# Shaping an antibody interface against ribonuclease VapC

VapC is a bacterial ribonuclease, typically the toxin of a toxin–antitoxin pair. The site considered here combines helical surfaces, neighboring loops and a little of a strand.

Target sequence: MKILDSDHCIAILRGRLDLQMQVGATEDLAVTSVSVAELMHGANRSQRPADNLARLDVLLAALVILPFDEATARRFGVLKAALEKSGSPLHDMDLQIASIALENNAPLVTHNRRHFSRIENLTREDWLAE

Starting antibody Fv: VH: EVQLVESGGGLVQPGGSLRLSCAASGFTFGLYNMNWVRQAPGKGLEWVSWINLFGDNTYYADSVKGRFTISRDNAKNSLSLQMNSLRDEDTAVYYCARQTPNVLAKGMDVWGQGTTVTVSS VL: DIQMTQSPSSVSASVGDRVTITCRASQGIKDWLAWYQQKPGKAPKFLIYAASRLQSGVPSRFSGSGSGTDFTLTISSLQPEDFATYYCLQLYSRPWTFGGGTKVEIK

Predicted complex (target, then binder):
Amino acid sequence: MKILDSDHCIAILRGRLDLQMQVGATEDLAVTSVSVAELMHGANRSQRPADNLARLDVLLAALVILPFDEATARRFGVLKAALEKSGSPLHDMDLQIASIALENNAPLVTHNRRHFSRIENLTREDWLAE
Amino acid sequence: EVQLVESGGGLVQPGGSLRLSCAASGFTFGLYNMNWVRQAPGKGLEWVSWINLFGDNTYYADSVKGRFTISRDNAKNSLSLQMNSLRDEDTAVYYCARQTPNVLAKGMDVWGQGTTVTVSS
Amino acid sequence: DIQMTQSPSSVSASVGDRVTITCRASQGIKDWLAWYQQKPGKAPKFLIYAASRLQSGVPSRFSGSGSGTDFTLTISSLQPEDFATYYCLQLYSRPWTFGGGTKVEIK
């Protein structure tokens, strides 16, 4: 299972990402509920919300949606405290995404190297790096 | 009923131009990536071009790149292929084809009946 | 470009026969392979995606297998409506490329 960040979800929708070169058709692909919230916000503020929501729903139907639940919330608390002690704080949404990825033992697929490079033990992939 | 109907085929001289149209009905056209596929007489299938659901990203086979332009009008439920500088090897039946919406179930699931283009000197 | 080689180019078979068609990719394409059926004067019909998964409404006598470079389409018991030309399509790398086709004919 691999977890897509919102940047990769948008690239798939736009046809700018060759998903088939990165995974086989039987791979489980996931997205966090935190990233879904970001995608829903973008669609609802767009020029054509009904159209963009329908397009987003088609994409999300192919993905497993991973929740921010009690286990991930406990991991979030540990991770946030550790990063504050090391002087390397991150925004809460990024920490929530990372906590979900760590709890599921799954790589986070993201183009945002700066936000997630601080998180030790987080496996990262970037399918938009060229 | 889900349908794709091509039009605009005909006889044209080499170096000429032709514009193909594909009318979509029975589904929400703007949710689907679209393709053109052609088949020369007695030959196999050849993928020609692709356009994303927004209409802002396109790809072409090398044999047609620079000569053909794919476009779409989601308000009119139509797909188009502008064909310029036509050659004898462009003689074929041209199909429009809808891409499957599921990114893991990739294919072309709905096809039109095709329109015939004949390029003859 | 990825070349798709189909074999045989044609096969003569009787109703009830088991028919196997092969498709070979010039490089690894994982499982990003589709199968199509085409009858004369008609558009292709989508049969199989992801090498082995049947499209909705396709009879269970059709099956697909393979990954990487070697793929097969099998018709377990040929029916009169199955006489057609069959194409594989790789969807791994653009340009997307079809195999040359396999014509299944009445013996």

All structures here are predictions, and changes in binding are computed from them rather than measured. Binder residues are marked HC (heavy chain) or LC (light chain), unmarked residues belong to the target, and numbering is sequential along each chain. Each variant is compared with the baseline, the best design so far.

## The HC CDR3 tip and the helical face

HC L104 rests against the target's L19 and L29, while LC S93 grazes M21. What do HC L104R and LC S93K do to the interaction? They are predicted to loosen it greatly, leaving no reliable pose. Placing arginine's charge among leucines is a likely cause, though the two edits are not separated.

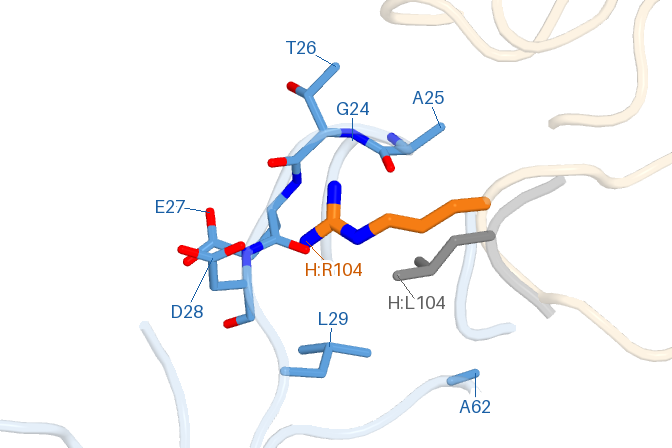
HC L104R near target A25, E27, L29 and A62, with the old side chain gray, the new one orange and target residues blue. Only one of the repeated predictions is pictured each time, with dashes for its possible hydrogen bonds; a bond that most other predictions lack is treated as absent in the text.

How does HC L104F, at that same contact with L19 and L29, affect affinity? Predicted affinity increases, and this variant becomes the baseline. Phenylalanine keeps both leucines and reaches A62. Elsewhere, HC L31 gains V58, and HC V103 trades L19 for I12. A larger nonpolar side chain seems to fill this patch better.

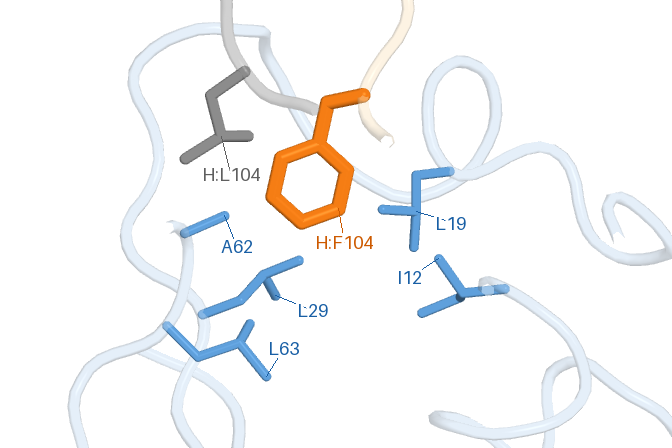
HC L104F among target I12, L19, L29, A62 and L63.

HC L31 lies against A54, R55 and V58, and LC A50 only brushes A25 and T26. Is there any binding benefit from HC L31Q with LC A50D? None: the pair is a large predicted liability, with no dependable pose. Glutamine may suit the helix's nonpolar surface poorly, or aspartate may bring an unpaired charge to the interface.

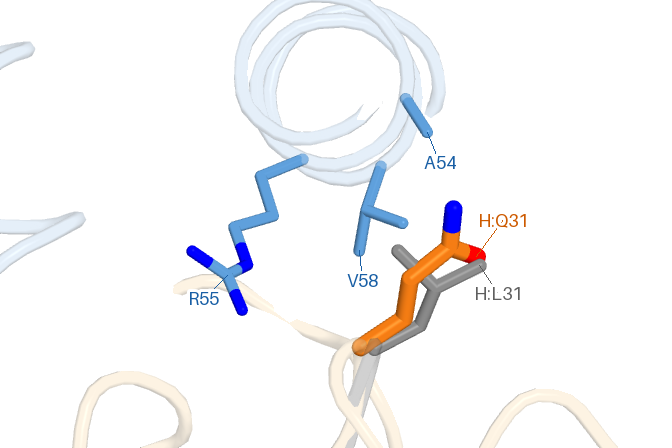
HC L31Q beside target A54, R55 and V58.

HC W50 skims G15, while HC F54 sits against L13, R14 and R55. Does binding get worse or better with HC W50R and HC F54Y? Worse, the prediction says. Tyrosine keeps the same partners, but the new arginine makes no lasting contact, and HC N57 loses its hydrogen bonds to the R14 and G15 backbone. Perhaps the tryptophan helps position that part of the binder.

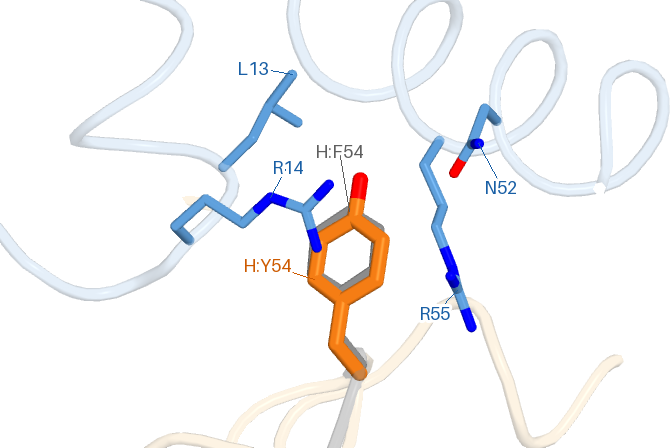
HC F54Y with target L13, R14, N52 and R55.

HC N102 lightly touches V58 and A62. Is the HC N102P variant a weaker or stronger partner? Apparently neither, as modelled, so the edit is not kept. Proline settles against V58, the HC L53 backbone gains a hydrogen bond to R55, and LC R53 meets T26. These added contacts do not explain the lack of improvement.

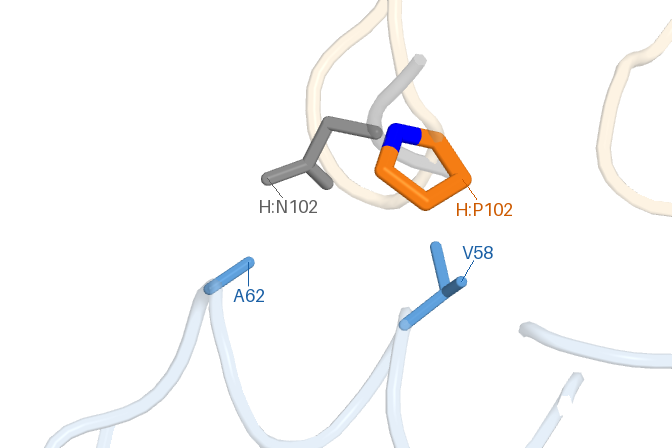
HC N102P beside target V58 and A62.

## The target's loops and arginines

LC D31 lies against G24 and A25 and hydrogen-bonds to the A25 backbone, while the LC L91 backbone bonds to Q20. Would LC D31V with LC L91T be preferred over the baseline? No, the baseline is predicted to bind far better, and the variant has no credible pose. Valine's side chain cannot hydrogen-bond, which may matter, although threonine could also disturb its own loop.

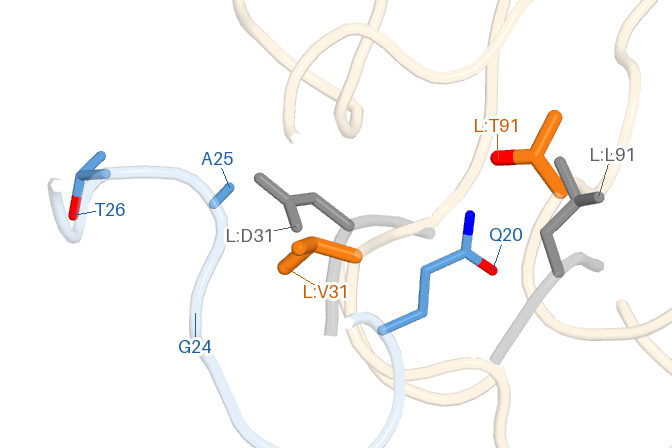
LC D31V and LC L91T with target Q20, G24, A25 and T26.

HC G30 hydrogen-bonds to R55 through its backbone. What does HC G30R do to the interaction? It loosens the modelled interaction. The new arginine holds no stable contact with the target, so that bond is gone. Repulsion from the similarly charged R55 is a plausible reason.

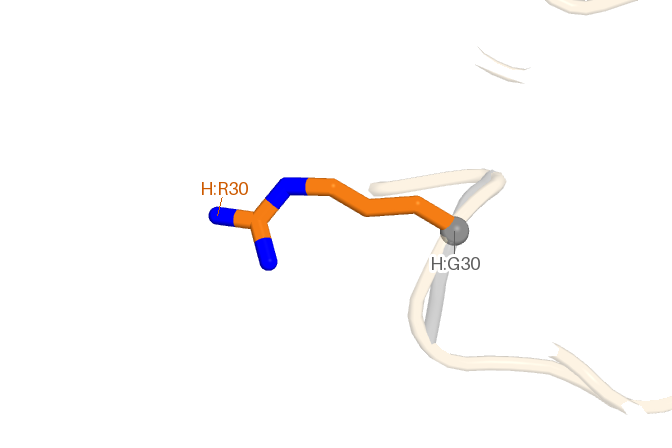
The HC G30R edit in close-up.

HC N57 hydrogen-bonds to the backbone of R14 and G15, as LC D31 does to that of A25. How do HC N57E and LC D31A affect affinity? Computed affinity falls sharply, and no trustworthy pose emerges. Glutamate lacks asparagine's side-chain hydrogen-bond donor, and alanine has no polar side chain, so either edit could release the target's backbone.

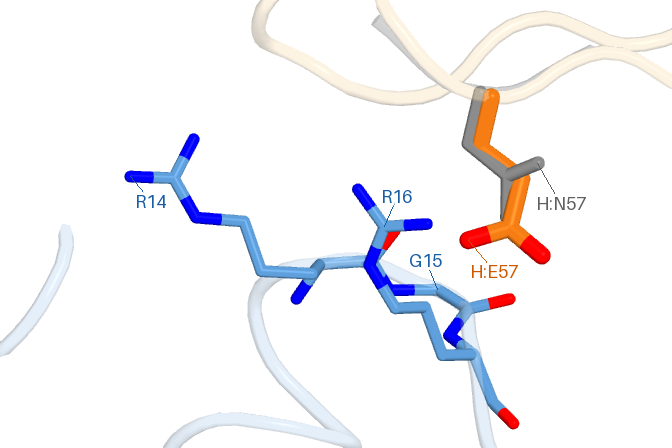
HC N57E near target R14, G15 and R16.

HC L31 covers A54, R55 and V58, and HC D56 forms a salt bridge with R14. Does binding benefit from HC L31K with HC D56E? No, the predicted penalty is large. Lysine only grazes V58, and glutamate pairs with R55 instead of R14. Hydrogen bonds from HC G30 to R55 and HC N52 to R14 disappear, while HC L53 shifts from R55 to V58 and LC K30 gains a bond to the M21 backbone. Lost nonpolar packing and a redirected salt bridge may both contribute.

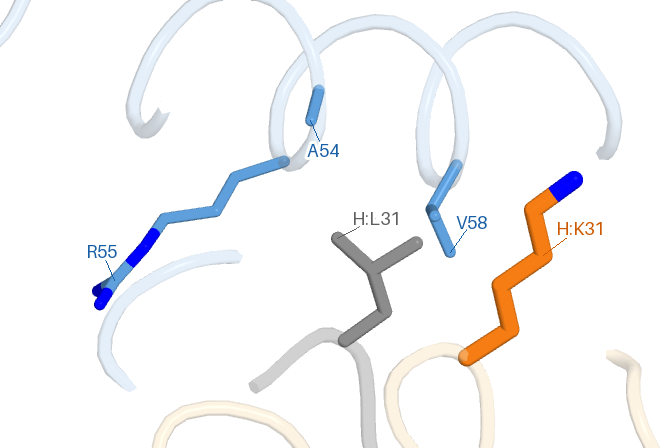
HC L31K beside target A54, R55 and V58.

## LC CDR1 and the stretch from Q20 to A25

LC W32 spreads over Q20, G24 and A25 and hydrogen-bonds to the backbone of Q20 and V23. The LC L91 backbone also bonds to Q20. Does binding get worse or better with LC W32M and LC L91Y? Much worse, by prediction, with no convincing pose. Methionine lacks tryptophan's broad ring and its NH donor, and tyrosine may crowd its neighbors.

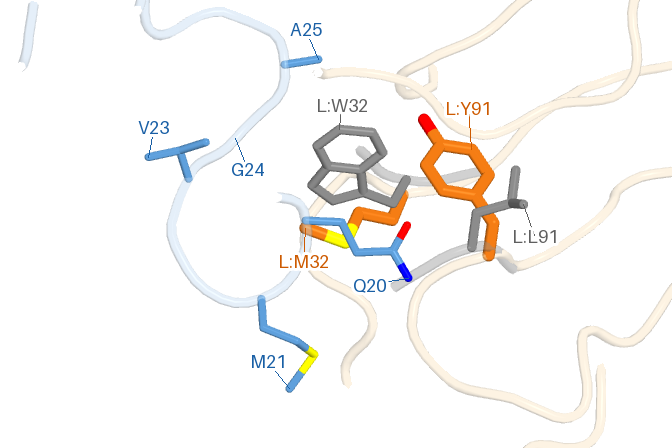
LC W32M and LC L91Y with target Q20, M21, V23, G24 and A25.

Near the contact of LC W32 with Q20, LC R94 forms a salt bridge with D18. Is a variant carrying LC W32F and LC R94N a weaker or stronger partner? Far weaker, it appears from the computation, which cannot place it reliably. Phenylalanine is aromatic but has no ring NH, and neutral asparagine cannot form a salt bridge. Either loss might account for the result.

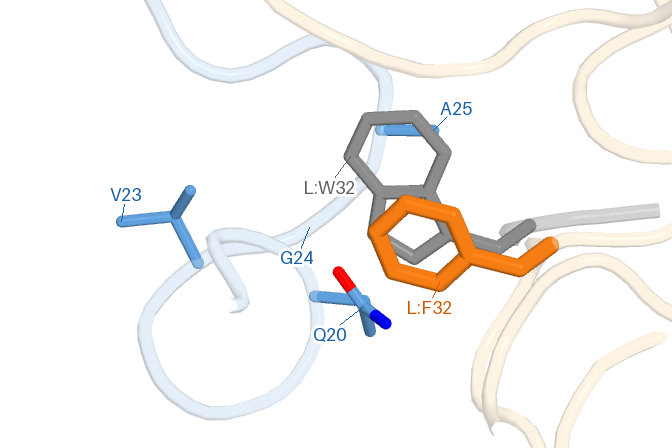
LC W32F with target Q20, V23, G24 and A25.

Would LC D31Y alone, replacing the aspartate that touches G24 and bonds to A25, be preferred over the baseline? No, the baseline is expected to bind far better, and the variant's placement is uncertain. This isolates the position's importance. Since the valine and alanine variants also fare badly, the loop seems to call for a short, polar hydrogen-bond acceptor.

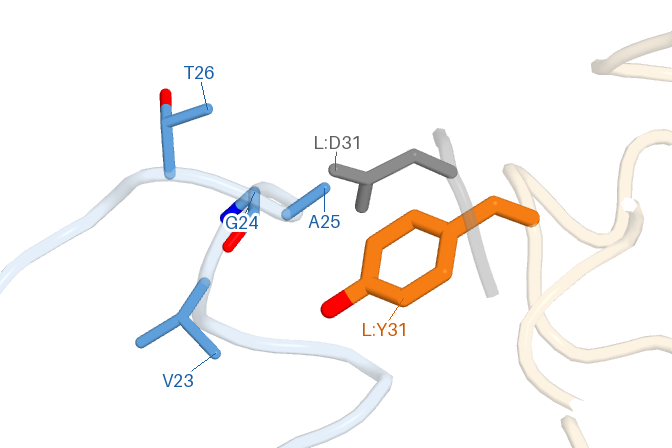
LC D31Y near target V23, G24, A25 and T26.

## Around R55 and across the site

HC G30 offers R55 only a backbone hydrogen bond, and LC S93 scarcely reaches M21. What do HC G30L and LC S93R do to the interaction? They tighten the predicted interaction, and both join the baseline. Leucine keeps the bond and lies against D51 and R55, while arginine rests on M21. The HC L53 backbone also bonds to R55, though HC F104 loses A62. Added packing at either edge may explain the gain. Unlike arginine at HC position 30, leucine brings surface to R55 without a like charge.

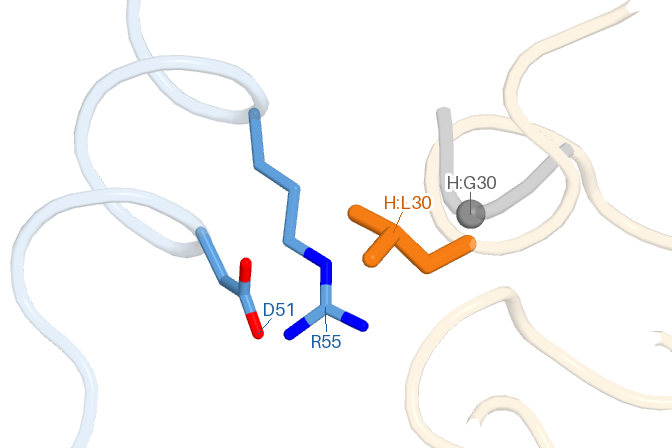
HC G30L beside target D51 and R55.

HC D56 pairs its negative charge with R14. How does HC D56N affect affinity? Predicted affinity drops steeply, and no reliable pose remains. Asparagine has nearly the same size and shape as aspartate, so the lost charge, and with it the salt bridge, is the likely cause.

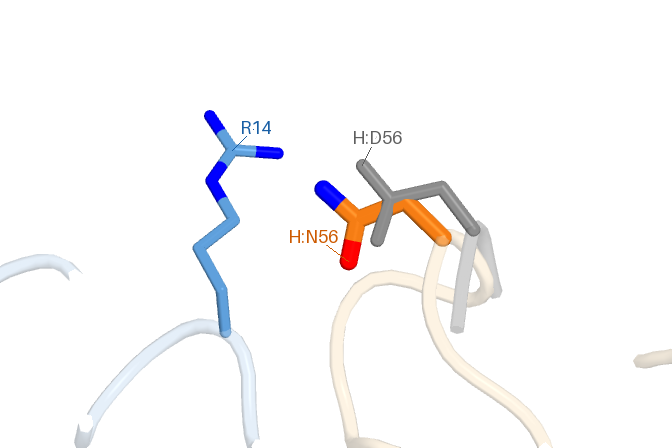
HC D56N beside target R14.

HC F54 contacts L13, R14 and R55, while LC W32 covers Q20, V23, G24 and A25 and bonds to the backbone there. Is there any binding benefit from HC F54Y with LC W32L? None; the pair is a severe computed liability. Tyrosine again keeps its partners, but leucine touches only Q20 and A25, without hydrogen bonds. HC N52 loses its packing against R14, HC N57 its bond to R14, and LC D31 its contact with G24. Losing the tryptophan looks the likelier cause, though neither edit is tested alone.

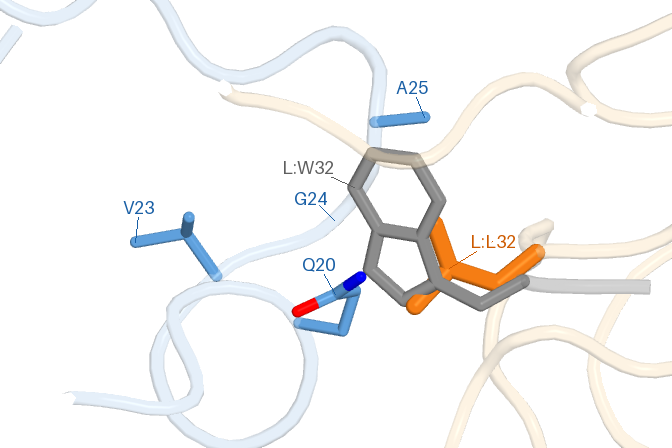
LC W32L with target Q20, V23, G24 and A25.

HC L53 leans on R55 and bonds to it through its own backbone, whereas HC K106 has no consistent target contact. Does binding get worse or better with HC L53W and HC K106Y? Better, according to the prediction, and both edits are kept. Tryptophan preserves the R55 contacts, extends to L13 and V58, and hydrogen-bonds to the L13 backbone. Tyrosine just brushes A25, and HC N52 loses its packing against R14. The tryptophan may help by bridging two helices, but its share cannot be separated from the tyrosine's.

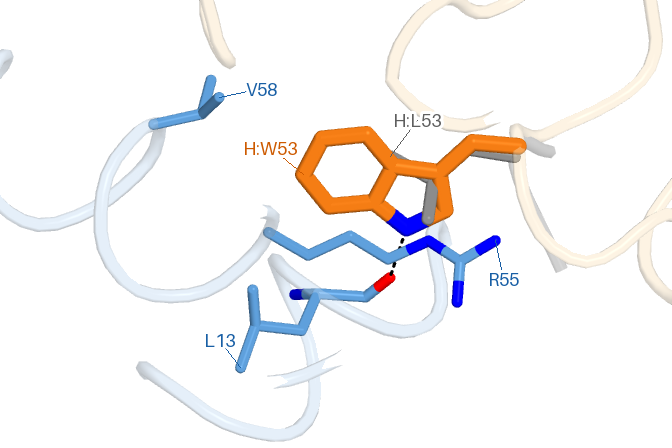
HC L53W among target L13, R55 and V58.

## The whole interface

The best design carries HC G30L, HC L53W, HC L104F, HC K106Y and LC S93R. It is predicted to bind far better than the starting antibody, with a confidently modelled interface.

Final sequence: VH: EVQLVESGGGLVQPGGSLRLSCAASGFTFLLYNMNWVRQAPGKGLEWVSWINWFGDNTYYADSVKGRFTISRDNAKNSLSLQMNSLRDEDTAVYYCARQTPNVFAYGMDVWGQGTTVTVSS VL: DIQMTQSPSSVSASVGDRVTITCRASQGIKDWLAWYQQKPGKAPKFLIYAASRLQSGVPSRFSGSGSGTDFTLTISSLQPEDFATYYCLQLYRRPWTFGGGTKVEIK

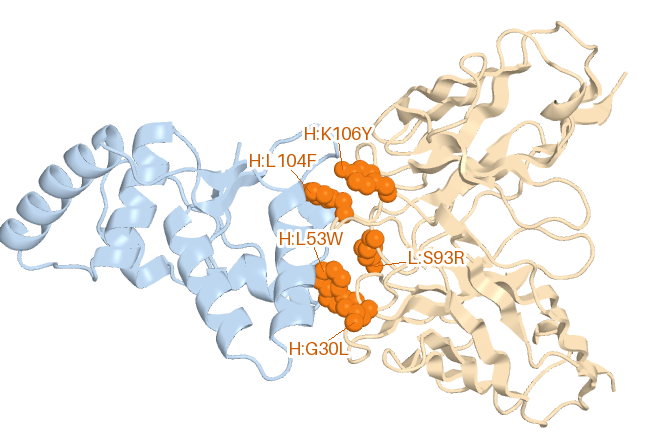
The final complex, with the target pale blue, the binder pale orange and side chains that differ from the start as orange spheres.

What does VapC want from a binder? The predictions favor generous nonpolar packing: phenylalanine at HC 104 against L19, V23 and L29, with HC V103 beside it on I12, V58 and L59. Around R55 they favor uncharged, hydrophobic side chains, namely HC L30, HC L31, HC W53 and HC F54, although that evidence comes mostly from paired edits.

They also favor precisely placed polar groups. The clearest are aspartate at HC 56 for the salt bridge with R14, and aspartate at LC 31 for the A25 backbone. Paired edits suggest keeping LC W32 for its broad ring and hydrogen bonds, HC N57 for the G15 backbone, and LC R94 for its charge opposite D18. LC Y92 and the long side chain of LC R93 cover M21.

The predictions argue against positive charge at HC 30 and, less directly, at HC 31, HC 50 and HC 104. They also disfavor neutralizing HC D56, or replacing LC D31 or LC W32 with side chains that cannot reproduce their hold on the target's backbone.